Q: The target is a TonB C-terminal domain-containing protein from Methylobacteriaceae: MFLTPAGASAQTRVTPEVREWLSALVAKVATAVKVTRPTPGKRRPVVVEVRVVVAADGTLRDVSVERGSGSRRTDESALAAVMAAAPFGPPPKELLARDGTADLSFPMELAHRR

The starting binder is a nanobody, numbered sequentially along its chain: DVQLVESGGGLVQPGGSLRLSCAASGFTFSDATMGWFRQAPGKEREFIGAITFFSGITYYAVSEKGRFTISRDNSKNTLYLQMNSLRPEDTAVYYCAARKKMGFLRNPEDADYWGQGTLVTVSS

A model of the two together, with the target as the first chain:
């Protein structure tokens, strides 16, 4: 799973602090996907691009589908997984915009029924 | 044109129950995350809870503590709010809100459409 911070400047680099925080976020979301979908067995993987806004204190401010998978069920499952994974830890300052939030977009890989 | 029309508000005694309805038209109701907000005099519009567009998963503000239940009936394009154990502090104008595409609905700025509101008064 790879992440692209929305609104990040061209000079924003993946420092150790940013990498650690993003890895923790990815791990929490991945765990929530397993709990939300305990039997992914015969489903084909699909990608939902989500936008996540995290406050400076690590709480989830917003989550939405940036680019849908073509399946309303899968798109809702992605949102539910992010909501279940909250709260996240405080984002490093490099990811915070002027309003004190980290605004991130990233792909989530989920099972999709054909 | 999009319309959200709340109904079922009124005067109720403390400890009572009330069911609000929100009739929706002008958009694909089944594609929207639907929610309830309220605004007491002199206060900001406060999130109550919301219900998702596909599976009907509900989520609530922590302050509700299980007194309120949100449901939807896509065949009637109607959103419901069941309120139990009402208190004077629940006195407010109650608003139906919609986020028409897939997204979290928690803050007023998340909503694309609003109803005009229905007044609930909890008093002896």
């Amino acid at each position: 799973m790879f992440l692209t911070p929305a609104g990040a400047s061209a000079q924003t680099r993946v420092t150790p602090e940013v990498r650690e925080w993003l890895s923790a976020l990815v791990a929490k979301v991945a765990t929530a996907v397993k709990v939300t979908r305990p039997t992914p067995g015969k489903r084909r993987p699909v990608v939902v691009e989500v936008r996540v806004v995290v406050a400076a204190d690590g709480t989830l401010r917003d989550v939405s589908v940036e680019r849908g998978s073509g399946s309303r069920r899968t798109d809702e499952s992605a949102l539910a997984a992010v909501m279940a994974a909250a709260p996240f830890g405080p984002p490093p300052k490099e990811l915070l915009a002027r309003d004190g939030t980290a605004d991130l977009s990233f792909p989530m890989e989920l099972a999709h029924r054909r | 044109d999009v319309q959200l029309v709340e109904s079922g508000g009124g005067l109720v005694q403390p400890g009572g129950s009330l069911r609000l309805s929100c009739a929706a038209s002008g958009f694909t109701f089944s594609d929207a995350t639907m929610g309830w907000f309220r605004q007491a005099p002199g206060k900001e519009r406060e999130f109550i809870g919301a219900i998702t567009f596909f599976s009907g998963i509900t989520y609530y503000a922590v302050s509700e503590k299980g007194r309120f239940t949100i449901s939807r009936d896509n065949s009637k394009n109607t959103l419901y709010l069941q309120m139990n154990s009402l208190r004077p502090e629940d006195t407010a104008v109650y608003y139906c809100a919609a986020r028409k595409k897939m997204g979290f609905l928690r803050n007023p700025e998340d909503a694309d459409y609003w109803g005009q509101g229905t007044l609930v008064t909890v008093s002896s």

A: Every structure and outcome discussed here is a computed prediction, with no binding measurements behind it.

Q: In the binder's CDR2, Phe53 lies against Arg72, Glu76 and Leu79 of a target helix, and its backbone hydrogen-bonds to Glu76. What does Phe53Ala do?

A: It comes out far ahead in the prediction and becomes the incumbent, the design to beat. Alanine keeps only the backbone bond, and binder Phe54 loses touch with target Arg73, but binder Met102 now reaches target Glu76 and Leu79. The ring may have been occupying space that the methionine uses better.

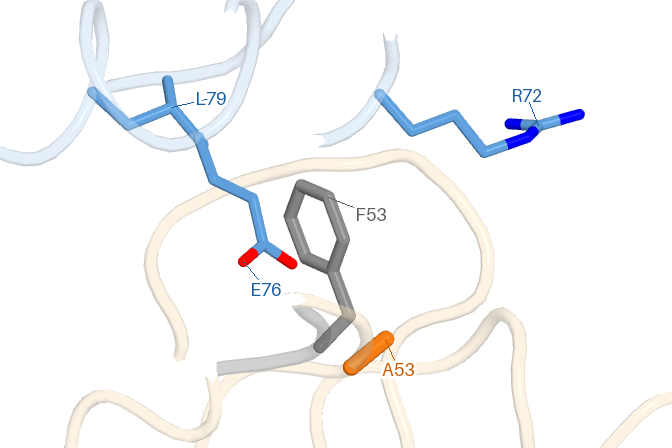
Phe53Ala beside target Arg72, Glu76 and Leu79, with the old side chain gray, the new one orange and target residues blue. In every panel, a dashed line is a polar contact in that particular model; a bond that most other predictions lack is treated as absent in the text.

Q: Next door, Phe54 rests on target Arg72 and Glu76, with a backbone hydrogen bond to the latter. How does Phe54Gln fare?

A: The predicted effect is negative, so phenylalanine stays. Glutamine retains the backbone bond and the Arg72 contact but stops packing against Glu76, while binder Met102 loses target Leu79. Looser coverage of the helix is the likely cost.

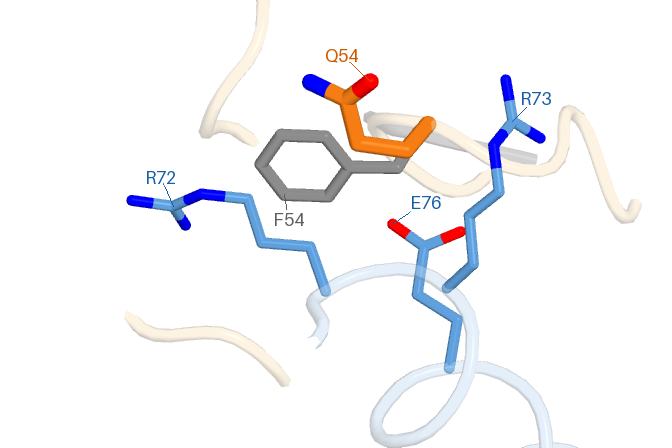
Phe54Gln with target Arg72, Arg73 and Glu76.

Q: In CDR3, Arg99 forms a salt bridge with target Asp62. What about Arg99Asn?

A: That replacement is predicted to destabilize the complex greatly and is dropped. The variant cannot be placed reliably on the target, so its contacts are unknown. Asparagine is short and neutral, which suggests that losing the charge pair removes an important anchor.

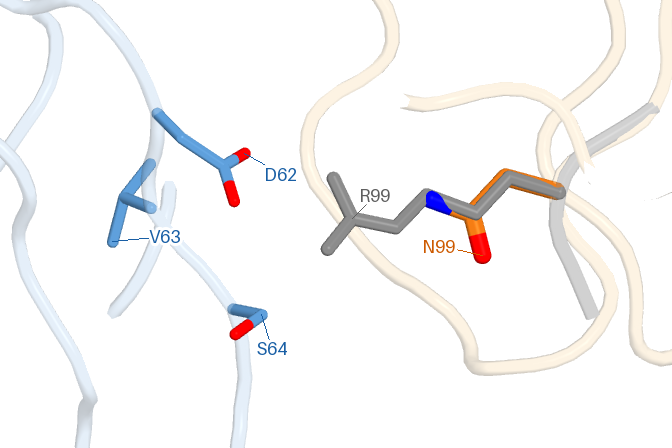
Arg99Asn laid onto the incumbent's pose, near target Asp62, Val63 and Ser64.

Q: Binder Ser55 hydrogen-bonds to target Glu76 through both backbone and side chain. Does Ser55Asn change anything?

A: The prediction is about level, and serine remains. Asparagine keeps both bonds, leans on Glu76 and adds hydrogen bonds to the side chain and backbone of target Arg73. These extra contacts bring no evident benefit.

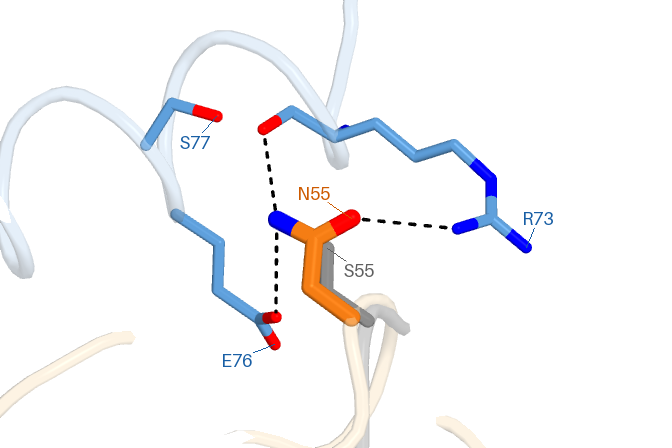
Ser55Asn alongside target Arg73, Glu76 and Ser77.

Q: Binder Asp110 sits near target Asp62, another negative charge. What happens with Asp110Tyr?

A: It is computed to be favorable, and this variant becomes the incumbent. Tyrosine settles against Asp62, and binder Lys101 gains a hydrogen bond to target Ser64. Relief of charge repulsion probably helps, though its share cannot be separated from that of the new contacts.

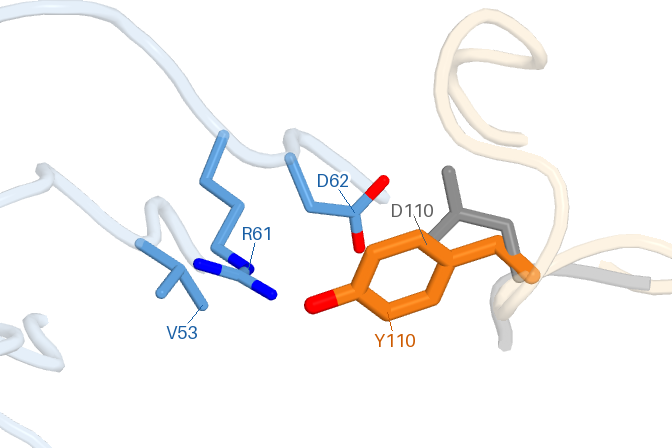
Asp110Tyr with target Val53, Arg61 and Asp62.

Q: Binder Gly103 only grazes target Val63, Ser64 and Leu79. How does Gly103Ile compare?

A: It comes out far behind in the prediction, so glycine is kept. No trustworthy arrangement of the complex emerges. Both neighboring binder residues make backbone hydrogen bonds to a target strand, and a bulky, branched side chain between them may disrupt that pairing.

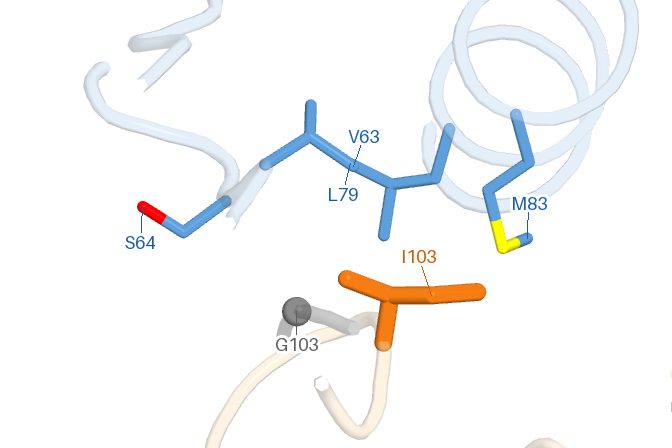
Gly103Ile superimposed on the incumbent's pose, with target Val63, Ser64, Leu79 and Met83.

Q: Binder Glu109 has a salt bridge to target Arg61. What follows from Glu109Gln?

A: The computed outcome is essentially unchanged, and the incumbent stands. Glutamine makes no lasting contact with the target. The bridge seems to contribute little, perhaps because water competes well for both charges.

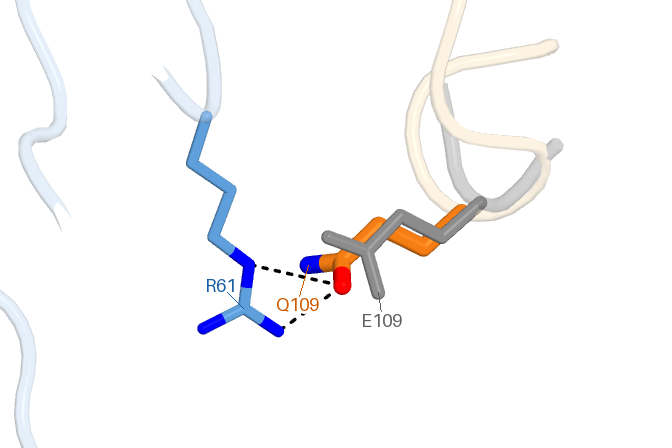
Glu109Gln and target Arg61.

Q: Binder Phe54 touches target Arg72 and Glu76, its backbone bonding to Arg73 and Glu76, while binder Glu109 pairs with target Arg61. What about Phe54His + Glu109Tyr?

A: Together they are neutral in the prediction, and neither is adopted. Histidine reproduces the phenylalanine's contacts, whereas tyrosine finds no steady partner. This fits a dispensable bridge at 109, although opposing effects could be canceling.

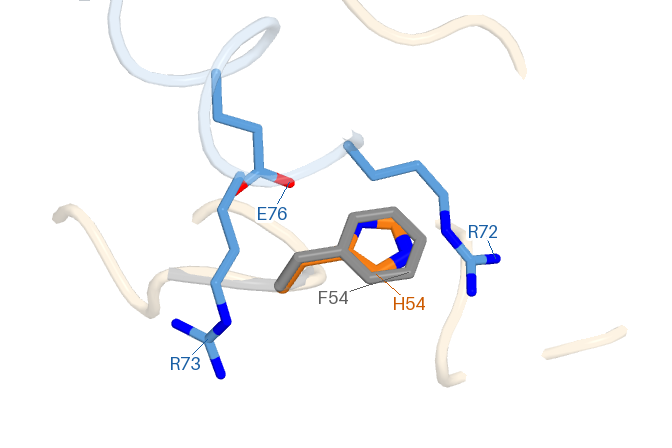
Phe54His beside target Arg72, Arg73 and Glu76.

Q: Binder Ala53 and Ser55 both hydrogen-bond to target Glu76. What is the effect of Ala53Tyr + Ser55Tyr?

A: The predicted effect is strongly negative, and both are discarded. Tyr53 meets target Arg72 but loses the backbone bond to Glu76. Tyr55 lies against target Arg73 and Glu76 and bonds to Arg73, yet only its backbone still bonds to Glu76. Binder Phe54 also shifts its packing from Arg72 to Arg73 and loses its backbone bond to Arg73. Two large rings probably distort the loop, but neither can be blamed alone.

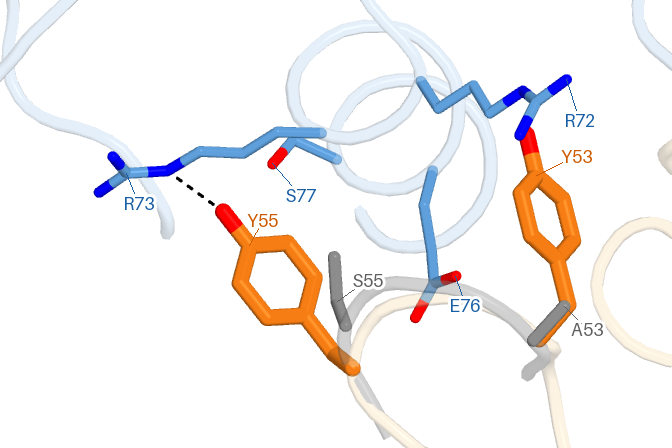
Ala53Tyr + Ser55Tyr with target Arg72, Arg73, Glu76 and Ser77.

Q: Binder Thr52 also touches target Glu76 and hydrogen-bonds to it. How does Thr52Arg do?

A: It is computed to be highly unfavorable, so threonine stays. Arginine still contacts Glu76 and trades the hydrogen bond for a salt bridge, while binder Phe54 loses its backbone bond to target Arg73. A complementary charge apparently cannot substitute for the fit of a small hydroxyl-bearing residue.

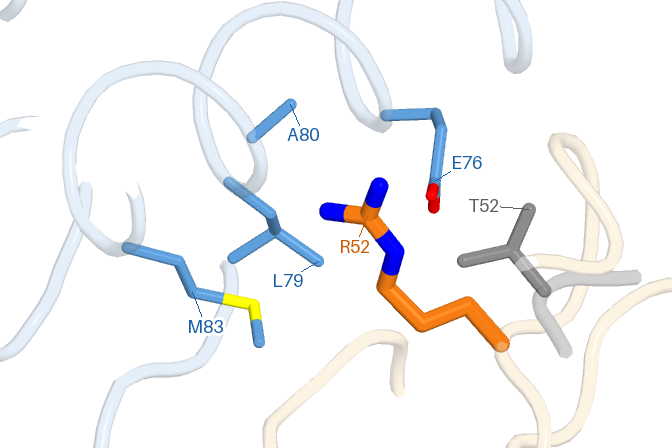
Thr52Arg near target Glu76, Leu79, Ala80 and Met83.

Q: Binder Met102 pairs backbone to backbone with target Val65 and nestles among Val65, Arg72, Asp75, Glu76 and Leu79. And Met102Asp?

A: This variant comes out behind in the prediction and is set aside. Aspartate keeps the Val65 contacts and forms a salt bridge with Arg72, but gives up the helix packing and brings negative charge close to Asp75 and Glu76. Binder Phe54 rearranges against the helix too. Repulsion and lost packing likely outweigh the bridge.

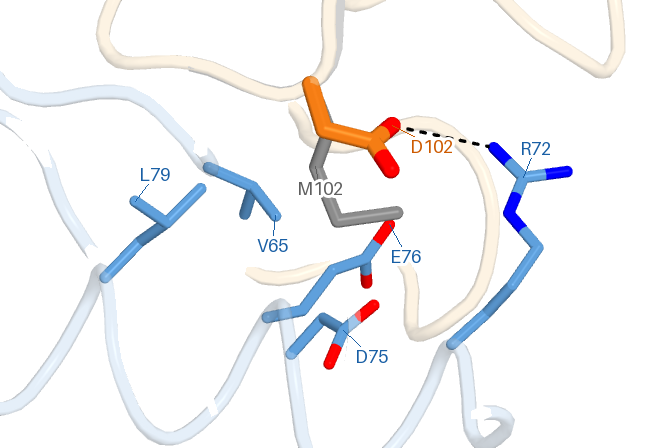
Met102Asp among target Val65, Arg72, Asp75, Glu76 and Leu79.

Q: Binder Phe54 still rests on target Arg72 and Glu76. Binder Phe104 contacts target Asp62, Val63 and Met83, pairing with the Val63 backbone. What does Phe54Tyr + Phe104Met give?

A: The pair is predicted to stabilize the complex and is carried into the incumbent. The earlier contacts persist, Tyr54 adds a hydrogen bond to target Arg72, and Met104 extends to target Leu60 and Arg61. Flexible methionine may follow the surface better than a rigid ring, but this variant cannot apportion the credit.

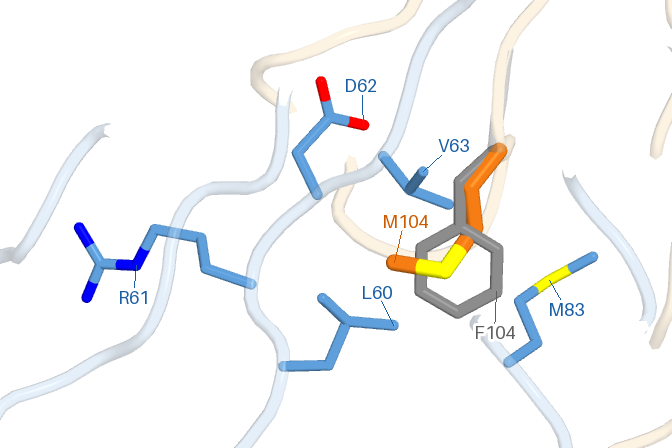
Phe104Met with target Leu60, Arg61, Asp62, Val63 and Met83.

Q: Binder Gly56 makes only glancing contact with target Glu76. What comes of Gly56His?

A: No appreciable change is predicted, and glycine remains. Histidine also hardly reaches Glu76, so the position probably lies outside the working interface.

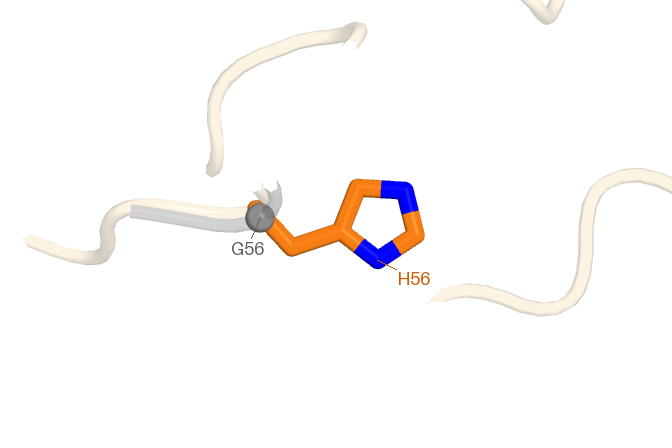
Gly56His, with no target residue close enough to draw.

Q: In this incumbent, Glu109 still bridges to target Arg61. How does Glu109Gln behave here?

A: Again the prediction is about even, and glutamate is retained. Glutamine merely brushes Arg61, reinforcing the inference that this charge pair is optional.

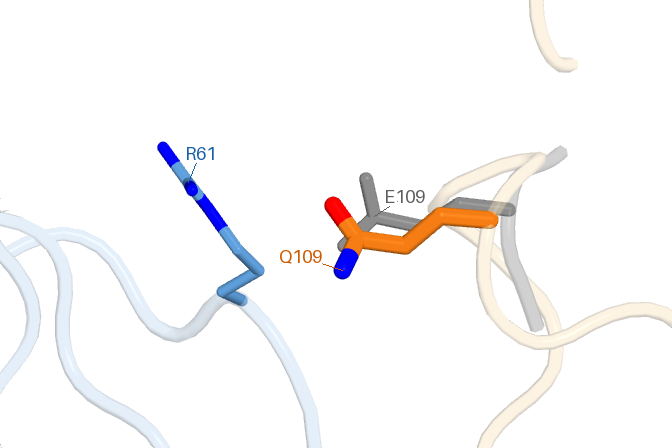
Glu109Gln next to target Arg61.

Q: Binder Tyr54 hydrogen-bonds to target Arg72, lies against Arg72 and Glu76, and bonds through its backbone to Arg73 and Glu76. What about Tyr54Asn?

A: The predicted effect is neutral, so tyrosine stays. Asparagine preserves all those interactions, and binder Asp31 gains packing and a backbone hydrogen bond with target Arg72. An aromatic ring seems unnecessary provided the helix contacts survive.

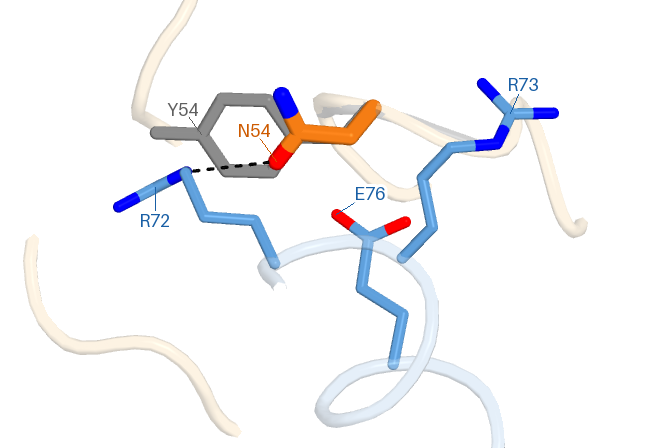
Tyr54Asn with target Arg72, Arg73 and Glu76.

Q: Binder Lys101 forms a salt bridge with target Glu66, touches and hydrogen-bonds to target Ser64, and sits near the target's like-charged Arg51. How does Lys101Arg turn out?

A: It roughly ties with the incumbent in the prediction and is not adopted. Arginine holds no consistent target contact, so the contacts do not readily explain the tie. Escaping Arg51 might offset the lost bonds.

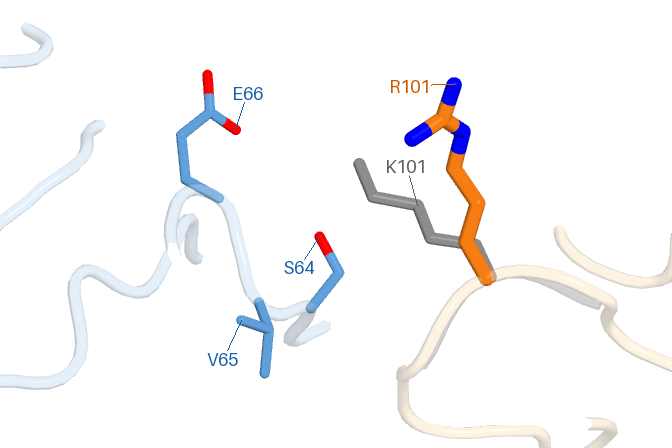
Lys101Arg near target Ser64, Val65 and Glu66.

Q: Which design is best overall?

A: The variant carrying Phe53Ala + Phe54Tyr + Phe104Met + Asp110Tyr, which comes out far ahead of the start in the prediction and has a confidently modelled interface.

Its sequence is: DVQLVESGGGLVQPGGSLRLSCAASGFTFSDATMGWFRQAPGKEREFIGAITAYSGITYYAVSEKGRFTISRDNSKNTLYLQMNSLRPEDTAVYYCAARKKMGMLRNPEYADYWGQGTLVTVSS

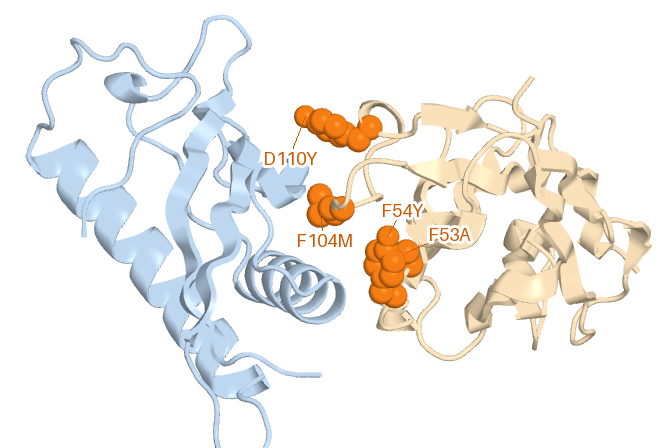
The whole final complex, with the target pale blue, the binder pale orange and side chains that differ from the start as orange spheres.

Q: What does this target want from a binder?

A: At the target helix, the predictions favor a compact CDR2 that surrounds Glu76 with hydrogen bonds: threonine at 52, alanine at 53, and serine or asparagine at 55. Position 54 accepts several side chains, apparently those that lie against both target Arg72 and Glu76.

Along the target strand, they favor CDR3 backbone pairing with Val63 and Val65, supported by hydrophobic side chains at binder positions 102 and 104 with glycine between them. Near target Asp62, they prefer the binder's positive Arg99 and uncharged Tyr110. Binder positions 56, 101 and 109 tolerate the replacements tried.

The predictions argue against acidic residues at binder positions 102 and 110, against losing Arg99, and against bulk at 52, 53 or 103, even where a replacement offers a new salt bridge.